# Designing a nanobody against a DUF3211 protein

The nanobody covers a patch of strand and helix on a DUF3211 domain-containing protein from Sulfolobaceae. An exposed strand lies along the binder's CDR3 loop, with other strands on one side and a short helix on the other.

Target sequence: MSQIPRVSYIIEKIEPMVINFRIEDENITVRIFLIPIAVYSQDINNITPIVRVVMAVDTDKPRLGELCNPAKMVSHRAFIPSINEVNEGGTVIKVNEKKFLLKLKITNINVYTDLRDELGNPCVNISWILLTTAE

Starting nanobody: QVQLVESGGGLVQAGGSLRLSCAASGFTNDNLWIHWYRQAPGKEREWVAAIDWRTGGTHYADSVKGRFTISRDNAKNTVYLQMNSLKPEDTAVYYCNVNEMVTPSAFQEYWGQGTQVTVSS

Predicted starting complex, target first:
Amino acid sequence: MSQIPRVSYIIEKIEPMVINFRIEDENITVRIFLIPIAVYSQDINNITPIVRVVMAVDTDKPRLGELCNPAKMVSHRAFIPSINEVNEGGTVIKVNEKKFLLKLKITNINVYTDLRDELGNPCVNISWILLTTAE
Amino acid sequence: QVQLVESGGGLVQAGGSLRLSCAASGFTNDNLWIHWYRQAPGKEREWVAAIDWRTGGTHYADSVKGRFTISRDNAKNTVYLQMNSLKPEDTAVYYCNVNEMVTPSAFQEYWGQGTQVTVSS
Repeated sequence: MSQIPRVSYIIEKIEPMVINFRIEDENITVRIFLIPIAVYSQDINNITPIVRVVMAVDTDKPRLGELCNPAKMVSHRAFIPSINEVNEGGTVIKVNEKKFLLKLKITNINVYTDLRDELGNPCVNISWILLTTAE
Repeated sequence: QVQLVESGGGLVQAGGSLRLSCAASGFTNDNLWIHWYRQAPGKEREWVAAIDWRTGGTHYADSVKGRFTISRDNAKNTVYLQMNSLKPEDTAVYYCNVNEMVTPSAFQEYWGQGTQVTVSS
């Protein structure tokens, strides 16, 4: 039972998180856009944003393979990448006159280079949490 | 906000049965693959079963085939693991795991907190 009201907000900036890494001579980039779709707040100093993400996987060595399917992930090797570079990005919203920074913290990332989408990108499986800070 | 809540764990004698539930909410689409994993003390986490939410297709680890059944109830947004003919080796914390497709090559992964299953001899 929710008693927290929905509030209006303005999206001021969406900067994607950008994660670069290499697995077996393949350079892979994951871009994650954090999109607010609603904001709830009981107290103007504390908000509960509801978000969706858009993710894009890119590779310098696209190749065909078995199609990406989470049921197949259990039977294929998972790589935990050594992250070369992270642009943390973030999404800035304004609720009334107060700004909040929404960011993702990645808690796990697995890459399956033997599984590919139809564009030749490797499969990526990501866990994350949402961090919200007032500015 | 995505939430996964497991329930149904407990203590049972060998040869008995339990049904685990994973109530799933807050997902933005139905391109979901729901898995059960388990982890016994001192061992690595082990995959048990999976169901494709959209198609109903099921998959099982060899160690549980014929004894465990994964199923879904779309109306309740719940996945079940029916565990029959339980053995002491099935003792573990059982975790619900979801892969939500974001694009054909990128999935968000979610984990529940787990529910304890203990099978006594």

Numbering is sequential along each chain and follows no antibody scheme. All structures and effects on binding described here are computed, not measured.

At the start, binder residues Ser105, Phe107 and Glu109 form backbone hydrogen bonds with target Val124 and Ile126. Binder Trp33, His35, Trp47 and His59 meet the target helix, Pro70 to Val74. Each candidate modifies the working design, the best so far.

## Proline 104 to isoleucine, serine 105 to arginine, glutamate 109 to threonine

What do these CDR3 substitutions do together? They bring a large predicted loss, with no reliable placement of the binder. Pro104 only grazes the target, but Ser105 hydrogen-bonds to target Asp117, and Glu109 to target Asn108, Asn125 and Ser127. Arginine could complement the aspartate's charge yet may be too bulky, though no single substitution can be blamed.

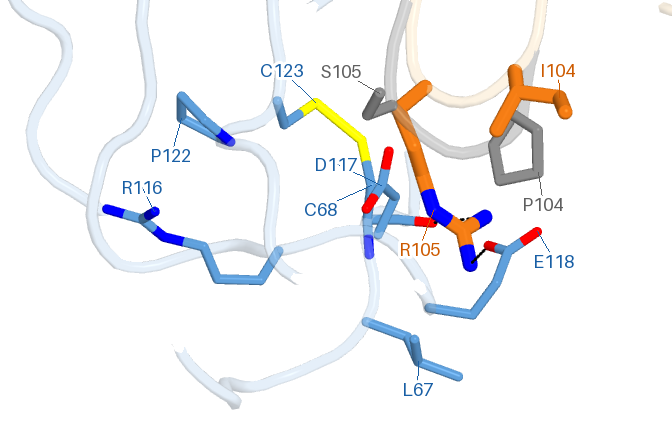
Serine 105 to arginine and proline 104 to isoleucine near target Cys68 and Asp117, with old side chains gray, new ones orange and target residues blue. Each close-up shows one of several predicted models, with close polar atoms joined by dashes; the text goes by what most predictions agree on, which may be fewer bonds.

## Phenylalanine 107 to tyrosine

Does a hydroxyl on this CDR3 ring matter? Predicted binding is about the same, and Phe107 stays. Tyrosine loses contact with target Asn125 but keeps the backbone bonds and, like phenylalanine, rests against target Cys68, Pro70 and Met73. Either ring appears to suit this largely nonpolar patch.

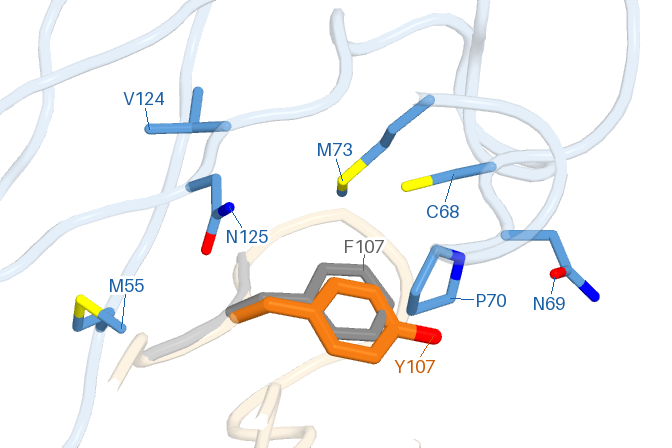
Phenylalanine 107 to tyrosine beside target Cys68, Pro70 and Met73.

## Glutamine 108 to alanine

How does shortening this CDR3 side chain affect binding? It is expected to help, and Ala108 enters the working design. Both residues lie against target Trp128, so the contacts do not explain the gain. A small side chain may simply sit more easily beside the bulky indole.

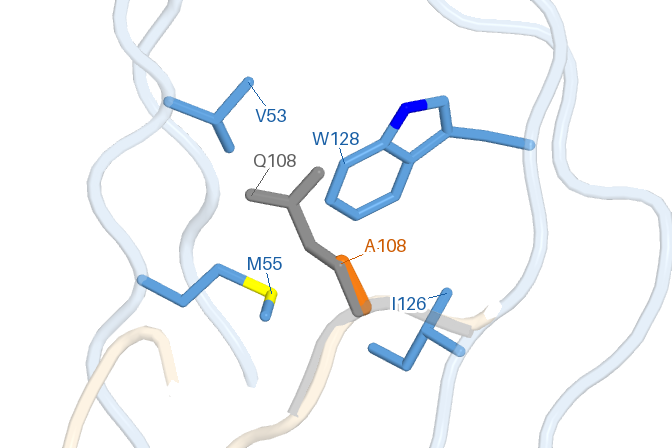
Glutamine 108 to alanine near target Ile126 and Trp128.

## Valine 102 to tyrosine, phenylalanine 107 to isoleucine, alanine 108 to tyrosine

What follows from moving CDR3's aromatic bulk around? The candidate is predicted to bind far more weakly, and its position is uncertain. Tyrosines replace small residues that touch target Val54, Met55 and Trp128, while isoleucine removes the ring facing the helix. Crowding, lost ring contacts or both could be responsible.

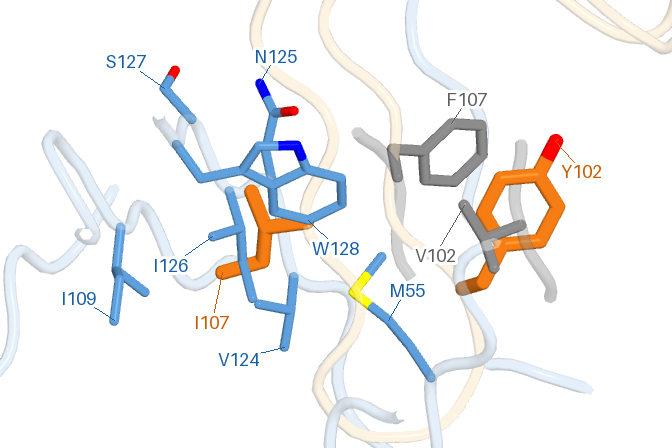
Phenylalanine 107 to isoleucine and valine 102 to tyrosine, overlaid on the earlier pose, with target Met55, Ile126 and Trp128.

## Valine 102 to isoleucine, serine 105 to asparagine, alanine 108 to glycine

How do these modest CDR3 size changes add up? They are predicted to strengthen binding, and all three carry forward. Ile102 keeps valine's contacts with target Val54 and Met55, while Gly108 only brushes Trp128. Asn105 retains the hydrogen bond to target Asp117 and adds one to the backbone of target Pro122. The amide's longer reach may help, but its share is not isolated.

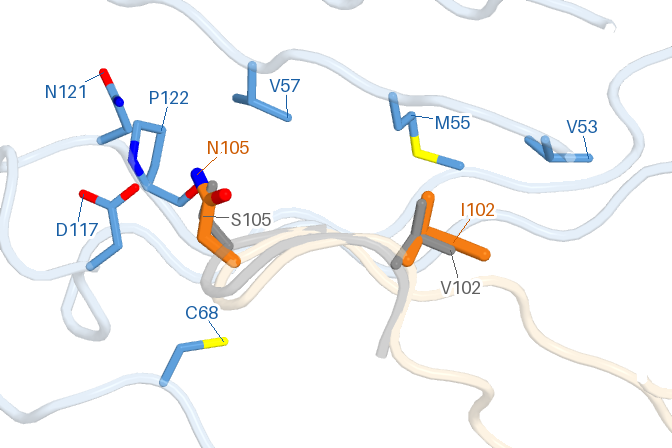
Serine 105 to asparagine and valine 102 to isoleucine with target Met55, Asp117 and Pro122.

## Isoleucine 102 to tryptophan

What does a larger hydrophobic residue do here? It is expected to hurt badly, leaving no dependable model of the complex. Ile102 fits against target Val54 and Met55, where a broad, rigid indole probably lacks room. That would also fit the earlier candidate containing Tyr102.

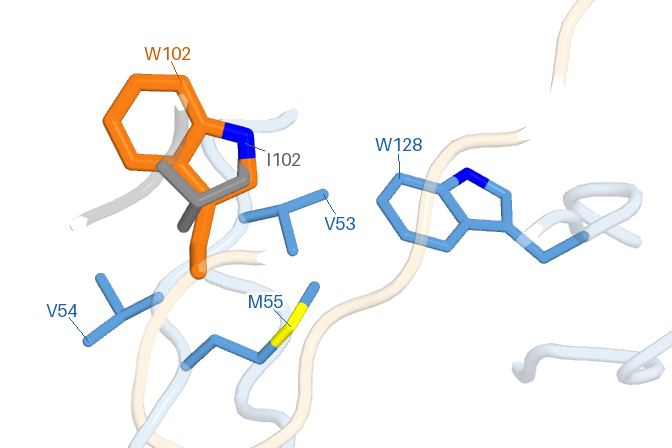
Isoleucine 102 to tryptophan, overlaid on the earlier pose, near target Val54 and Met55.

## Tryptophan 33 to tyrosine, asparagine 105 to leucine

How does this pairing of CDR1 and CDR3 substitutions fare? The predicted loss is large, and the binder cannot be placed with confidence. Trp33 covers target Asn69, Pro70 and Ala71, and tyrosine offers less surface. Leucine resembles asparagine in size but cannot make its side-chain hydrogen bonds to target Asp117 and Pro122. Either change could matter.

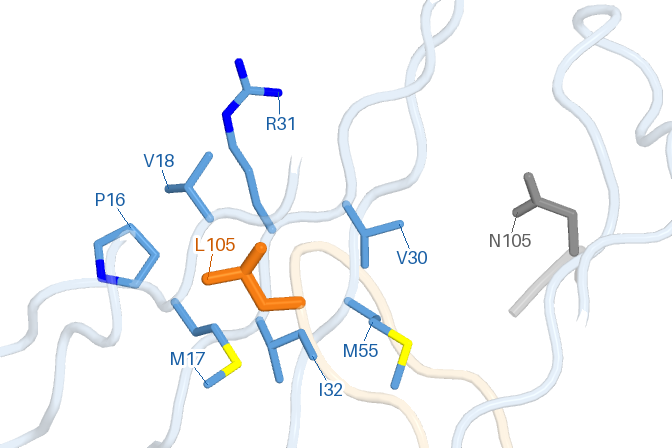
Asparagine 105 to leucine, overlaid on the earlier pose, with target Met17, Val18 and Ile32.

## Asparagine 99 to leucine, phenylalanine 107 to tryptophan, glutamate 109 to aspartate

What is the net effect of these CDR3 substitutions? Little changes in predicted binding, and none is kept. Leu99 trades a hydrogen bond to target Asn125 for simple contact, and Asp109 loses glutamate's side-chain bonds to target Asn125 and Ser127. Trp107 keeps target Pro70 but gives up neighbours including Cys68 and Met73. The backbone pairing survives, which may explain the tolerance.

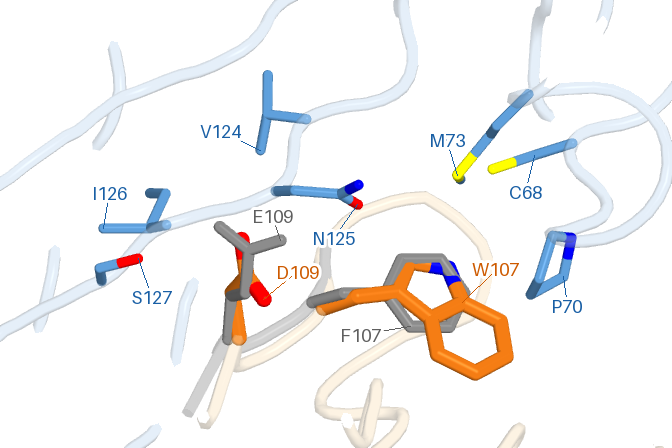
Phenylalanine 107 to tryptophan and glutamate 109 to aspartate near target Pro70, Asn125 and Ser127.

## Phenylalanine 107 to serine

What happens with a small polar residue here? Binding is predicted to weaken sharply, with no trustworthy arrangement of the partners. Serine could still make backbone bonds but cannot cover target Cys68, Pro70 and Met73. Since tyrosine and tryptophan are tolerated, the missing ring is the likely cause.

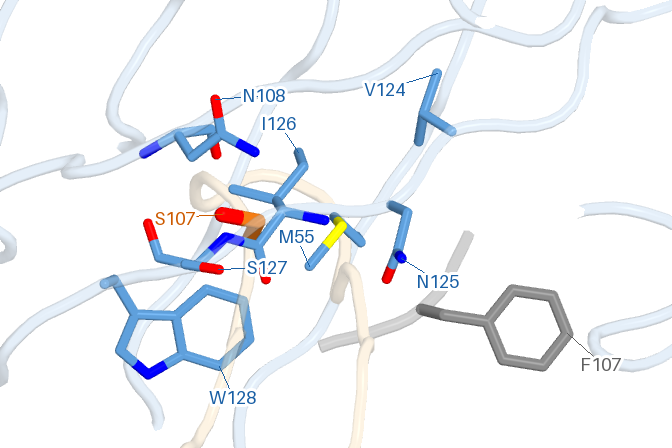
Phenylalanine 107 to serine, overlaid on the earlier pose, with target Val124, Asn125 and Ile126.

## Glutamate 109 to serine

How does serine fare further along CDR3? The prediction hardly moves, so Glu109 remains. The side-chain hydrogen bonds to target Asn125 and Ser127 disappear, while the binder's backbone still bonds to target Ile126 and Ser127. This position seems to contribute mainly through its backbone.

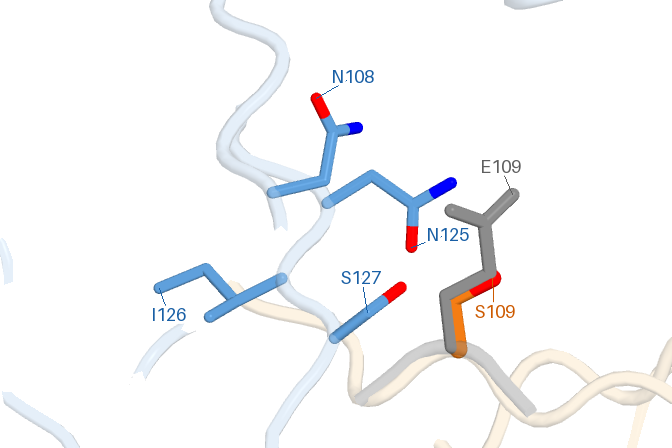
Glutamate 109 to serine beside target Asn125 and Ser127.

## Asparagine 99 to threonine, asparagine 105 to histidine, phenylalanine 107 to leucine

What comes of replacing both CDR3 amides and this ring? The result is a steep predicted loss and an uncertain binding position. Threonine may not reach target Asn125, histidine may fit poorly between target Asp117 and Pro122, and leucine offers target Pro70 no aromatic face. Their effects cannot be separated.

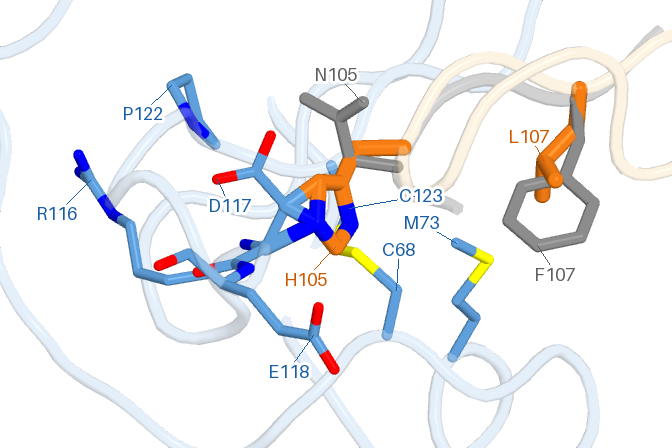
Asparagine 105 to histidine and phenylalanine 107 to leucine near target Cys68, Met73 and Asp117.

## Histidine 59 to tyrosine, alanine 106 to valine

What does enlarging a residue in each of CDR2 and CDR3 do? The candidate is predicted to bind much more tightly and becomes the working design. Tyr59 meets target Ala71, as histidine does. Val106 keeps target Met55 and also reaches Val57, plausibly filling hydrophobic space that alanine leaves empty, though neither substitution is tested alone. The gain comes despite some lost contacts, including binder Asn105's hydrogen bond to target Asp117.

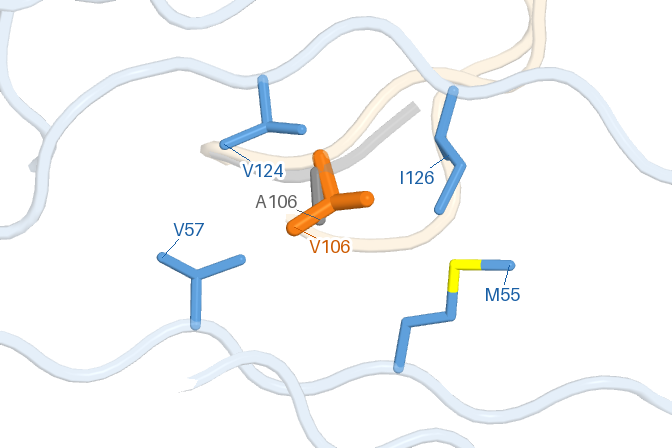
Alanine 106 to valine near target Met55 and Val57.

## Asparagine 99 to leucine, asparagine 105 to phenylalanine, glutamate 109 to isoleucine

How does a more hydrophobic CDR3 compare? It is expected to hurt greatly, and the modelled placement is unreliable. The substitutions remove side chains that bond to target Asn125 and Pro122. Leu99 is tolerated in an earlier combination, so suspicion falls more on the bulk of Phe105 beside target Asp117, or on Ile109 along the paired strand.

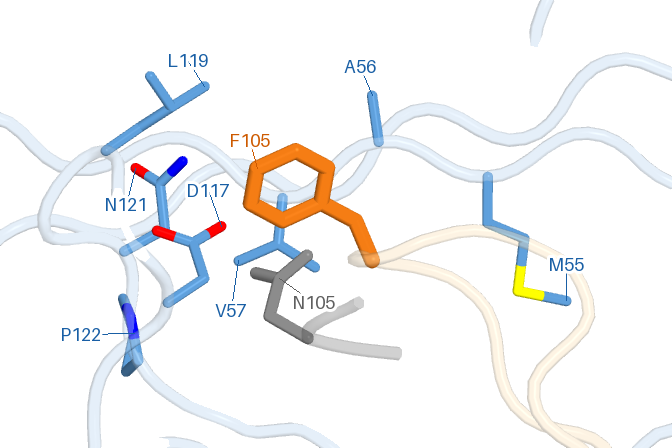
Asparagine 105 to phenylalanine, overlaid on the earlier pose, with target Val57, Asp117 and Pro122.

## Glutamate 109 to asparagine

Does a neutral amide here make a difference? Predicted binding stays roughly level, and glutamate is retained. Asn109 keeps the backbone bonds and touches target Asn125, while binder Asn99 loses its hydrogen bond to that residue. As with serine, the negative charge appears dispensable.

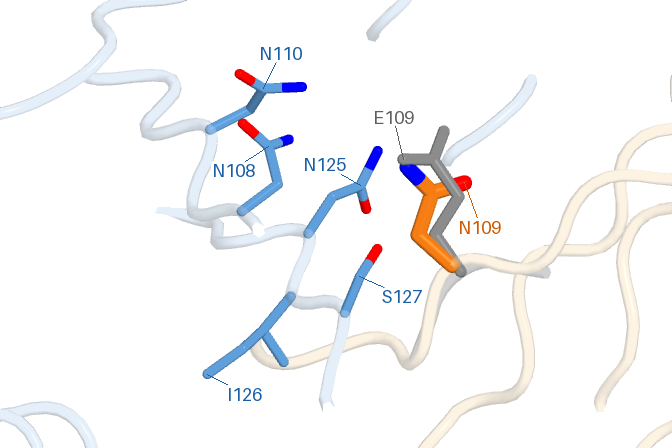
Glutamate 109 to asparagine near target Asn125 and Ser127.

## Threonine 103 to isoleucine, proline 104 to isoleucine, tyrosine 110 to phenylalanine

What do these nonpolar CDR3 replacements bring? They give a large predicted loss, with the binder sitting differently. The original residues only skim target Met55, Cys68 and Trp128, respectively. Ile104 now presses against Cys68, but Ile103 and Phe110 make no consistent contact. Proline may help shape the loop, although neither candidate that replaces it isolates its role.

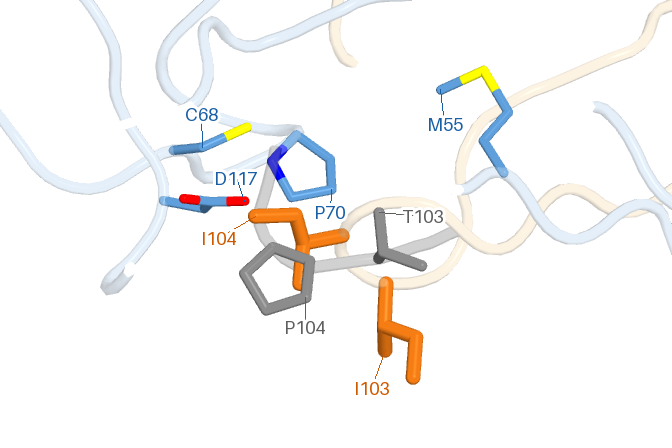
Proline 104 to isoleucine and threonine 103 to isoleucine with target Met55 and Cys68.

## Phenylalanine 107 to arginine

How does a long, charged side chain compare with the ring? The candidate is predicted to bind far more weakly and has no well-defined position on the target. Target Cys68, Pro70 and Met73 offer no countercharge, so arginine probably suits this patch poorly.

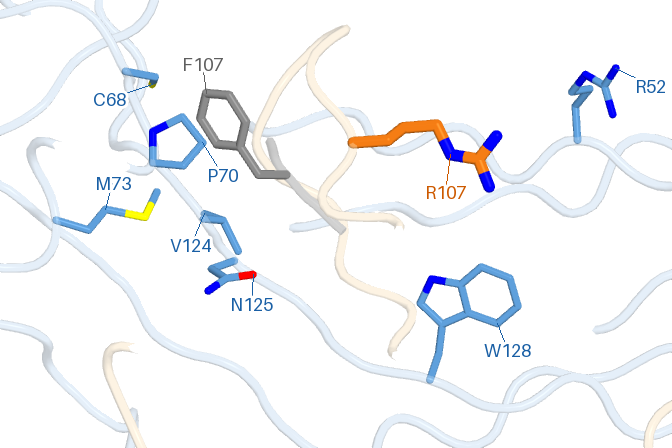
Phenylalanine 107 to arginine near target Cys68, Pro70 and Met73.

## The final design and what this surface favors

The best design carries Tyr59, Ile102, Asn105, Val106 and Gly108. It is predicted to bind much more tightly than the starting nanobody, with a confidently modelled interface.

Final nanobody: QVQLVESGGGLVQAGGSLRLSCAASGFTNDNLWIHWYRQAPGKEREWVAAIDWRTGGTYYADSVKGRFTISRDNAKNTVYLQMNSLKPEDTAVYYCNVNEMITPNVFGEYWGQGTQVTVSS

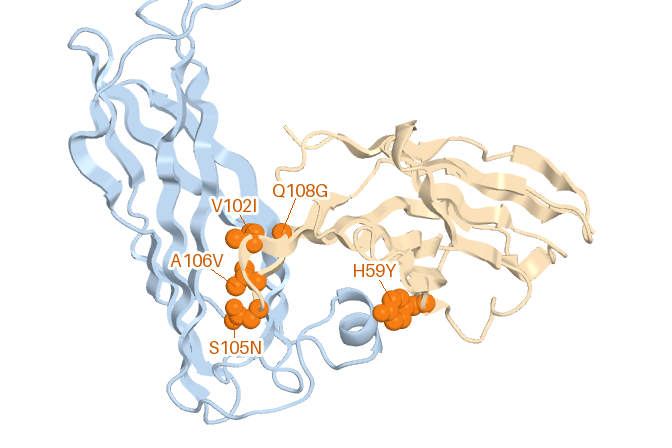
The final complex, with the target pale blue, the binder pale orange and side chains that differ from the start as orange spheres.

The predictions favor a CDR3 whose backbone, at positions 105, 107 and 109, pairs with target Val124 and Ile126. Binder position 107 needs an aromatic ring against target Pro70: serine and arginine each bring large predicted losses, as do combinations containing leucine or isoleucine.

Near target Met55, moderate aliphatic side chains are favored at binder positions 102 and 106, and position 108 does best small, beside target Trp128. Position 105 appears to prefer a compact polar residue near target Asp117, while 109 accepts several polar ones. The favored design also covers the target helix with binder Trp33, His35, Trp47 and Tyr59.

The predictions argue against tryptophan at binder position 102 and loss of the ring at 107. Less firmly, because the evidence comes from combinations, they advise avoiding bulky or nonpolar residues at 105, branched isoleucine or threonine at 109, and replacement of Pro104.